Student: The target is 6-phosphogluconate dehydrogenase (gndA) from Haloferax volcanii: MQLGVIGLGRMGRIVVDRVLDAGHEVVAFDLSAEAVAAAADAGAEPADSVADLVDRLGDDKRIWLMVPAGDAVDATLDDLDPHLDGDDVVVDGGNSHFEESVRRAEACSAAYLDCGTSGGPAGAELGFSLMVGGPQWAYDELTPVFDAVATGPDGHGHMGDSGSGHYVKMVHNGVEYALMQAYGEGFELLAEGRYDLDLESVAKTWNNGAVIRSWLLELCEEAFREEGSDLGDVDDHVAGGSTGTWTVQEALEQEVPVPLIYQSLAERFGSRADDRFSRRLANRLRYGFGRHEVARKDD

The starting nanobody, numbered sequentially along its chain, is: QVQLVETGGGLVQPGGSLRLSCTASGFTFSKYAMNWVRQAPGKGLEWLSLISWSGGSTYYADSVKGRFTISRDNAKNTLYLQMNSLQPDDTAVYFCARTTYKENPFEGYSTYSFDSWGQGTQVTVSS

The predicted pose of the binder on its target:
């Protein structure tokens, strides 16, 4: 089939490449001329604008958005909407908050699919896991595209109504934060514990038959292979956290306890600070209560 | 090496018009999307408008839609902002900025960012 792709960052380019490799046709546009040229070199038909992309598509338009979350999605939809009708389908493959996706689905002239996309840059070789919300008929219509972009036939699924795709992806990221923290704590204990261990070997052994095997653990094995068991000069500052924050906010709103996800997010925030007011106060209180010598910053 | 130089600011009466220019050098201007951003006295930065590399797609903040027009001349490496129906609230320093992607290395999703800015040009709307 013919697919329009708007947004040719790293993941949008993976979508283009995989769809082309499956024998579909792509019309591609991006704000960057270099990104458009690169997609054209791979076999996509270049477009000069959103309007040009729409003009190159046939009837019953199928358009995949891979633009940054937020105002960019709304701006792109505003540009598209005069050219769309109820037989057209728009897929938001970006990282939008699920409530934004619900509102966009209600406003869009086309059928709107919110598609949570997991796998990151590895999706180029492995394909993605796709969590899709919106009308069942639109999901079914795009199955050939989802088959091409996903890791395999079971690598995509219709989650439910509008917003459910980005909702499920959000919760997946919350779980991911908790799992990363748990592996980190376990390997730290092994690294600083009583035995002199080869942590690459430990990760490899665990990932070959143990119940905690995972893709995350495979990445742990790779990290120890590349950096050594002490992780060399890898910094302990952990950036990010927006989707984990969304997960915690939703859990609080629904009154569903997610203490491991809460704690993993807090550990990320703590990793960004060297000098914590709370610890300085606690240390000072030890002097006031027990007359302990207070550790002071350099005179 | 990337340089963006805004010109065309000045004093104008309410209801008046002004045309800003931004001359680019040190990069291939025709390959980048470009923006106008402003900062009113005592306020934060406000994004106003974006134009695609070809000039074929333009986007505007609600606060300026219908009054401001972004355009570009790729042969002259110049970005423009035509500002009509100016009001005292439009008083600000106006900057042009070059768009780039900032990518999350783990998730792969991108955000827009500005990697280069001009020094700005002052626009004052006063009766």
């Amino acid at each position: 089939m013919q697919l329009g792709v708007i947004g040719l960052g790293r993941m949008g380019r993976i979508v283009v490449d995989r769809v082309l490799d499956a024998g579909h046709e792509v019309v591609a546009f991006d704000l960057s001329a270099e990104a458009v040229a690169a997609a054209a070199d791979a076999g996509a038909e270049p477009a000069d604008s959103v309007a040009d992309l729409v003009d190159r598509l046939g009837d019953d338009k199928r358009i995949w958005l891979m633009v940054p979350a937020g105002d960019a999605v709304d701006a792109t939809l505003d540009d598209l909407d005069p050219h769309l009708d109820g037989d057209d389908v728009v897929v938001d493959g970006g990282n939008s908050h699920f409530e934004e996706s619900v509102r966009r689905a209600e406003a869009c002239s086309a059928a709107y699919l919110d598609c949570g996309t997991s796998g990151g840059p590895a999706g180029a070789e492995l394909g993605f896991s796709l969590m899709v919300g919106g009308p069942q008929w639109a999901y079914d219509e795009l199955t050939p595209v989802f088959d091409a972009v996903a890791t395999g036939p079971d690598g995509h699924g219709h989650m439910g109504d509008s917003g459910s795709g980005h909702y499920v992806k959000m919760v997946h990221n919350g779980v991911e934060y908790a799992l990363m923290q748990a592996y980190g704590e376990g390997f730290e204990l092994l690294a600083e514990g009583r035995y002199d261990l080869d942590l690459e070997s430990v990760a490899k052994t665990w990932n070959n038959g143990a119940v905690i095997r995972s893709w995350l653990l495979e990445l742990c094995e790779e990290a120890f292979r590349e950096e050594g068991s002490d992780l060399g000069d890898v910094d302990d500052h952990v950036a990010g956290g927006s989707t984990g924050t969304w997960t915690v906010q939703e859990a609080l709103e629904q009154e569903v306890p997610v203490p491991l996800i809460y704690q993993s997010l807090a550990e990320r925030f703590g990793s960004r600070a060297d000098d914590r007011f709370s610890r300085r106060l606690a240390n000072r209180l030890r002097y006031g209560f027990g007359r302990h010598e207070v550790a002071r910053k350099d005179d | 090496q990337v340089q963006l130089v805004e010109t065309g600011g000045g004093l104008v009466q309410p209801g008046g018009s002004l045309r800003l220019s931004c001359t680019a050098s040190g990069f291939t201007f025709s390959k980048y999307a470009m923006n106008w951003v402003r900062q009113a006295p005592g306020k934060g930065l406000e994004w106003l408008s974006l134009i695609s590399w070809s000039g074929g797609s333009t986007y505007y903040a609600d606060s300026v839609k219908g009054r401001f027009t972004i355009s570009r001349d790729n042969a002259k490496n110049t970005l423009y902002l035509q500002m009509n129906s100016l009001q005292p609230d439009d008083t600000a320093v106006y900057f042009c900025a070059r768009t780039t992607y900032k990518e999350n290395p783990f998730e792969g999703y991108s955000t827009y960012s500005f990697d280069s800015w001009g020094q700005g040009t002052q626009v004052t709307v006063s009766s």

Tutor: All structures and outcomes here are computed predictions about the binding interface, not measurements.

Student: What does mutating the binder's glutamate 103 to serine, in CDR3, do?

Tutor: It ranks about the same, so the baseline stays. A hydrogen bond to the target's Arg10 backbone disappears, but new contacts may compensate: binder Phe106 meets target Leu219, and binder Glu107 forms a salt bridge with target Lys169.

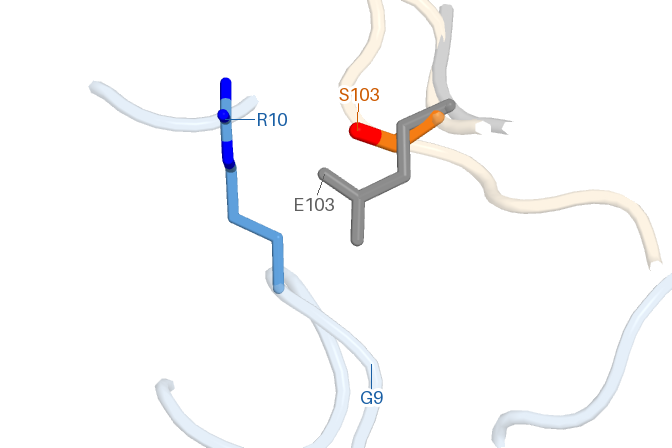
Glutamate 103 (gray) to serine (orange), with target Gly9 and Arg10 (blue). Here and below, any dashes link polar atoms that lie close in one sampled model; the description keeps to bonds found in a majority of the models.

Student: And lysine 31 to arginine, in CDR1?

Tutor: That is predicted to be tolerated, without gain, and is not kept. Both residues touch target Ala33 and hydrogen-bond to it backbone to backbone, which needs no particular side chain.

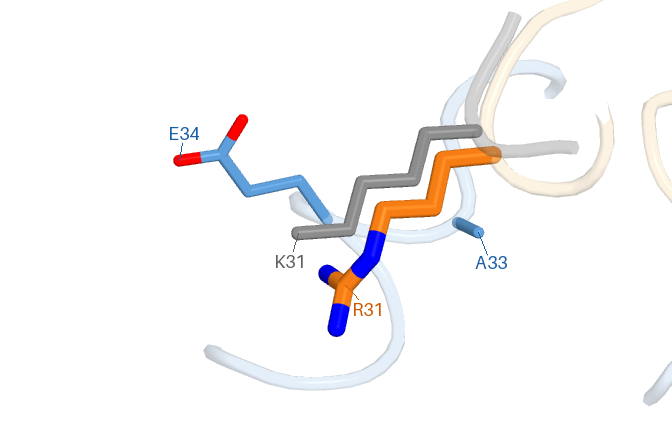
Lysine 31 to arginine, with target Ala33 and Glu34.

Student: What about glutamate 107 to threonine, in CDR3?

Tutor: This variant ranks higher and becomes the baseline. Either residue only grazes the target around Met11 and Gly120, but binder Tyr109 gains a hydrogen bond to the target's Gly93 backbone. The shorter, neutral side chain may let the loop settle better, although binder Tyr101 loses contact with target Pro68.

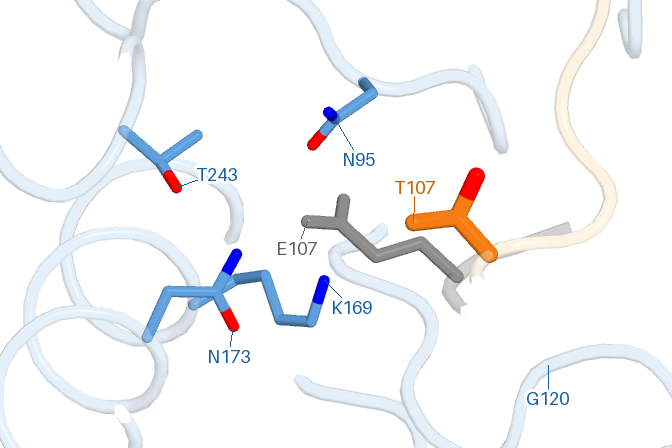
Glutamate 107 to threonine, with target Asn95, Gly120 and Lys169.

Student: Suppose we change alanine 33 to tryptophan, serine 54 to arginine and tyrosine 109 to isoleucine, one in each CDR?

Tutor: It ranks far lower and is dropped. In the baseline, Ala33 touches target Leu31, Ser54 hydrogen-bonds to the target's Asp48 backbone, and Tyr109 lies against target Met11, Met66, Gly94 and Asn95. Crowding or the missing ring could be responsible, but the variant has no reliable placement to inspect.

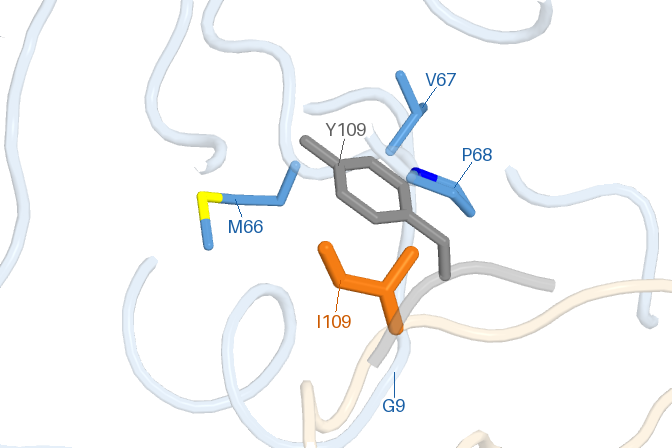
Tyrosine 109 to isoleucine, with the old binder laid onto the new pose, beside target Met66 and Pro68.

Student: How about phenylalanine 106 to glutamate, serine 110 to isoleucine and serine 113 to threonine, in CDR3?

Tutor: Together they are predicted to be advantageous, and all carry forward. Ile110 rests against target Gly9 and Pro68, where serine hardly reaches, and binder Tyr101 gains contact with target Ser32. Positions 106 and 113 make little or no contact, so added nonpolar packing at 110 is a plausible cause, though it is not isolated.

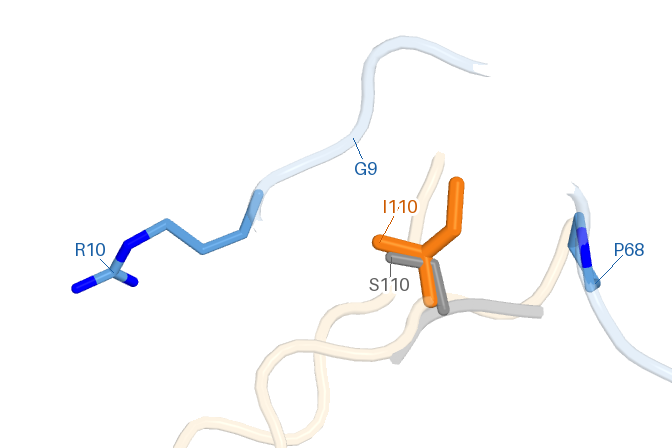
Serine 110 to isoleucine, with target Gly9, Arg10 and Pro68.

Student: What of glycine 56 to glutamine and serine 57 to valine in CDR2, with threonine 107 to phenylalanine and isoleucine 110 to valine?

Tutor: The set is predicted to be severely damaging, so the baseline holds. The binder's position becomes uncertain. Ser57 normally hydrogen-bonds to target Asp79 and the Val50 backbone, and valine has no hydroxyl to offer. Added bulk at 56 and 107 may also interfere.

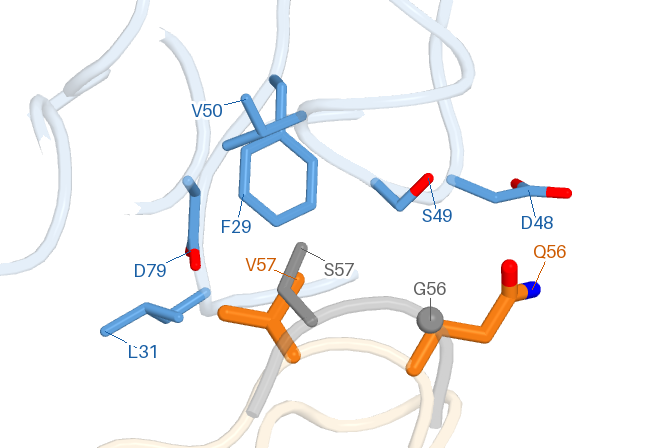
Serine 57 to valine and glycine 56 to glutamine, with target Ser49, Val50 and Asp79.

Student: And serine 52 to valine, tryptophan 53 to histidine and serine 54 to valine in CDR2, plus tyrosine 109 to methionine?

Tutor: This ranks far lower and is discarded, with no trustworthy pose. The baseline's Trp53 spreads across target Leu31, Ser32, Ala33 and Asp48 and hydrogen-bonds to the Asp30 backbone. Histidine probably covers less of that surface, while the mutations at 54 and 109 remove hydroxyls from other hydrogen-bonding residues.

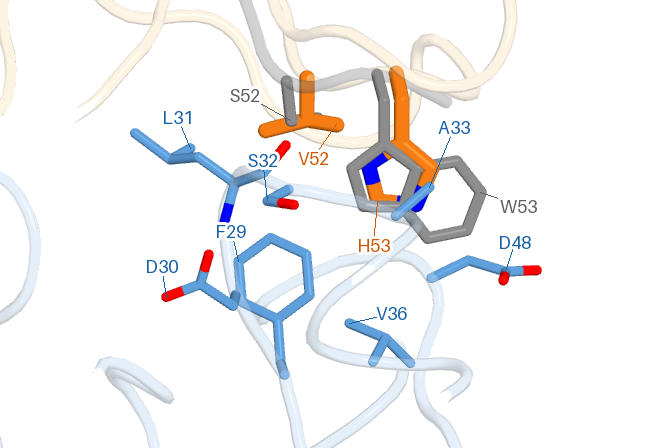
Tryptophan 53 to histidine and serine 52 to valine, with target Asp30, Leu31 and Asp48.

Student: What happens with isoleucine 110 to methionine and serine 116 to valine, in CDR3?

Tutor: The pair ranks lower and is not kept. Met110 reaches target Gly7 as well as Gly9 and Pro68, while position 116 has no lasting contact. However, binder Ser57 and Tyr59 lose their hydrogen bonds to target Asp79, suggesting that a local gain comes at CDR2's expense.

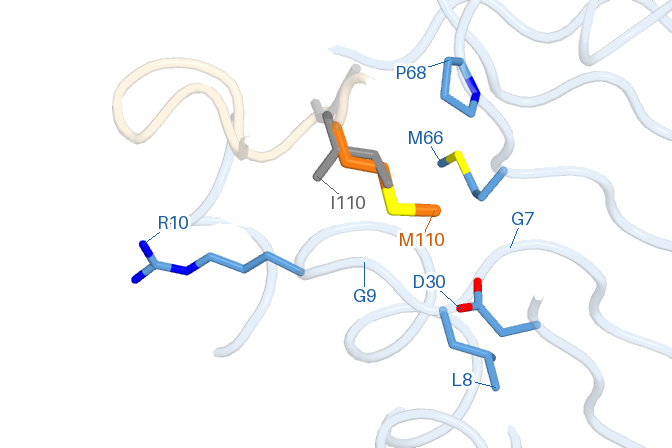
Isoleucine 110 to methionine, with target Gly7, Gly9 and Pro68.

Student: Within CDR3, what about threonine 99 to leucine, glutamate 106 to aspartate, isoleucine 110 to valine and serine 116 to valine?

Tutor: This ranks slightly higher, making it the baseline. Unlike threonine, Leu99 packs against target Leu31, joining binder Ala33, Leu50, Trp53 and Tyr112 around that hydrophobic side chain. This may outweigh Val110 losing target Gly9 while keeping Pro68. Positions 106 and 116 remain peripheral.

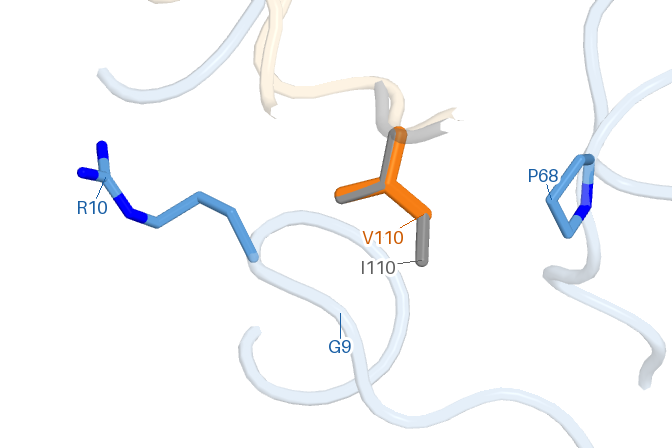
Isoleucine 110 to valine, with target Gly9, Arg10 and Pro68.

Student: And tyrosine 109 to glutamine, valine 110 to aspartate and tyrosine 112 to aspartate, in the same loop?

Tutor: These are predicted to be highly damaging and are left behind. No dependable complex emerges. The mutations remove Tyr109's ring and that of Tyr112, which contacts target Leu31, Pro68 and Ala72. Burying carboxylates against such nonpolar residues is probably costly.

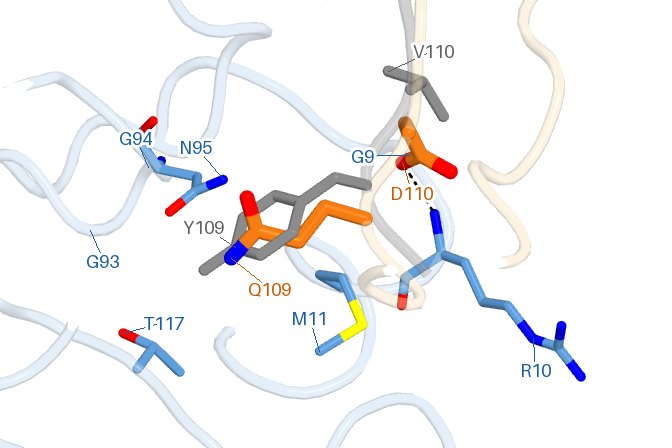
Tyrosine 109 to glutamine and valine 110 to aspartate, with target Gly9, Met11 and Gly93.

Student: How do serine 52 to leucine, glycine 56 to asparagine, glycine 108 to phenylalanine and tyrosine 112 to arginine fare?

Tutor: They rank far lower, leaving the baseline unchanged. The small residues at 52, 56 and 108 only skim the target but may lack room to grow, and arginine brings charge to Tyr112's nonpolar patch. With the pose unresolved, these remain guesses.

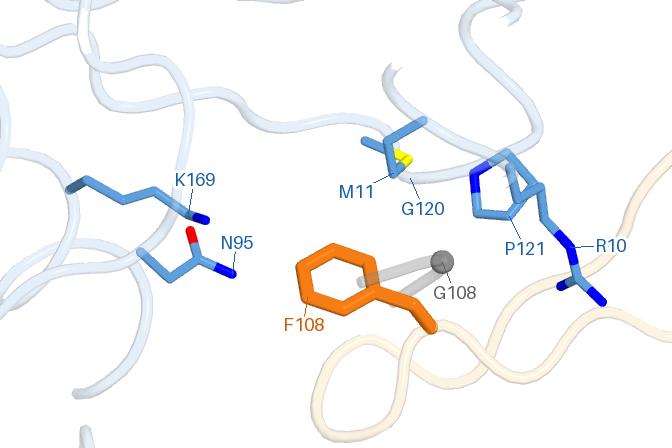
Glycine 108 to phenylalanine, with target Arg10, Met11 and Pro121.

Student: What about tyrosine 101 to phenylalanine, aspartate 106 to lysine, valine 110 to arginine and valine 116 to tyrosine, all in CDR3?

Tutor: The combination is predicted to be slightly advantageous and becomes the baseline. Phe101 gives up tyrosine's hydrogen bond to target Asp30 and lies against Leu31 and Ser32. Binder Arg110 touches target Gly9 and forms a salt bridge with Asp30, perhaps replacing the lost bond. Lys106 and Tyr116 make little or no contact.

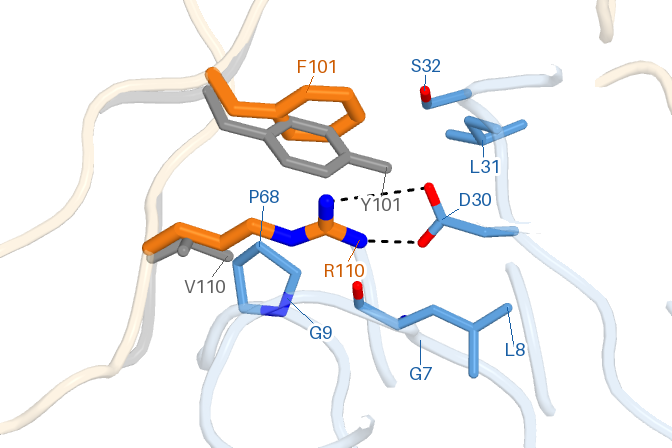
Tyrosine 101 to phenylalanine and valine 110 to arginine, with target Gly9, Asp30, Leu31 and Ser32.

Student: Suppose we change alanine 33 to glycine, phenylalanine 101 to threonine and proline 105 to tyrosine?

Tutor: That variant ranks far lower and is set aside. Binder positions 33 and 101 lose target Leu31, as does Trp53, and position 105 in CDR3 no longer brushes target Pro121. New hydrogen bonds to the target's Arg10 backbone apparently cannot make up for the lost packing.

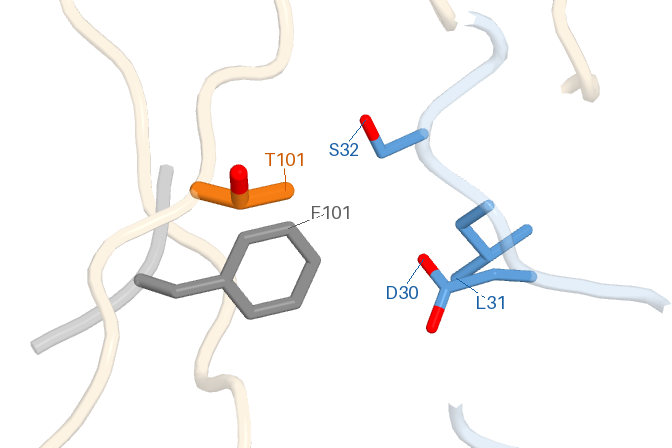
Phenylalanine 101 to threonine, with target Asp30, Leu31 and Ser32.

Student: And phenylalanine 101 to leucine alone?

Tutor: It is predicted to be damaging, so Phe101 stays. Leucine loses the packing against target Leu31 and Ser32, and binder Tyr109 loses target Asn95. Hydrophobicity alone seems insufficient here; the ring's reach and flat shape probably matter.

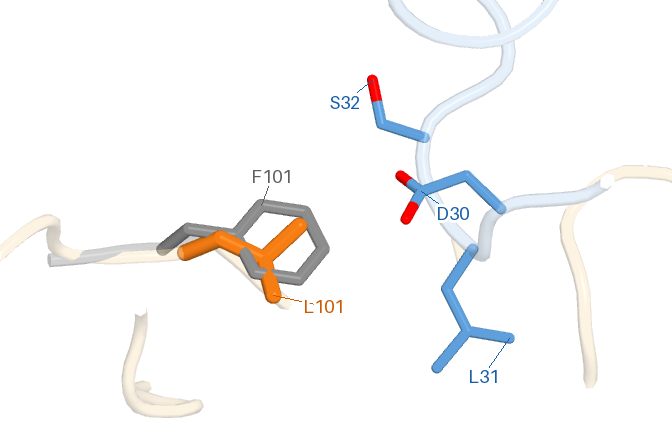
Phenylalanine 101 to leucine, with target Asp30, Leu31 and Ser32.

Student: Which design is best overall?

Tutor: The current baseline, which ranks far higher than the start: QVQLVETGGGLVQPGGSLRLSCTASGFTFSKYAMNWVRQAPGKGLEWLSLISWSGGSTYYADSVKGRFTISRDNAKNTLYLQMNSLQPDDTAVYFCARLTFKENPKTGYRTYTFDYWGQGTQVTVSS

It differs from the start at Leu99, Phe101, Lys106, Thr107, Arg110, Thr113 and Tyr116, all in CDR3.

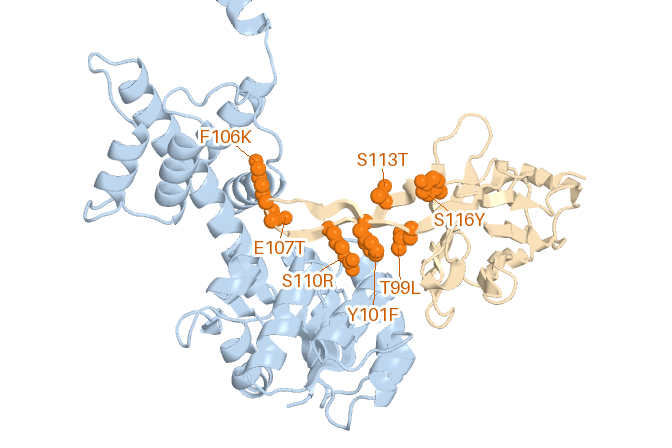
The final complex, with the target pale blue, the binder pale orange and the mutated side chains as orange spheres.

Student: What does this target want from a binder?

Tutor: The predictions favor a hydrophobic enclosure around target Leu31, built from binder Ala33, Leu50 and Leu99 and the rings of Trp53, Phe101 and Tyr112. They favor keeping the hydroxyls of Ser54, Ser57 and Tyr59 toward target Asp48, Val50 and Asp79, and Tyr109 against target Met11, Met66 and Gly93. Threonine suits position 107, while 110 accommodates a branched nonpolar residue or, alongside Phe101, an arginine facing target Asp30. Positions 106 and 116 appear permissive.

They disfavor losing the contacting aromatic rings, giving up the hydrogen bonds to target Asp79, charging position 112, or enlarging the small CDR2 residues. Apart from the ring at 101, those cautions rest on combined mutations, so each residue's share is uncertain.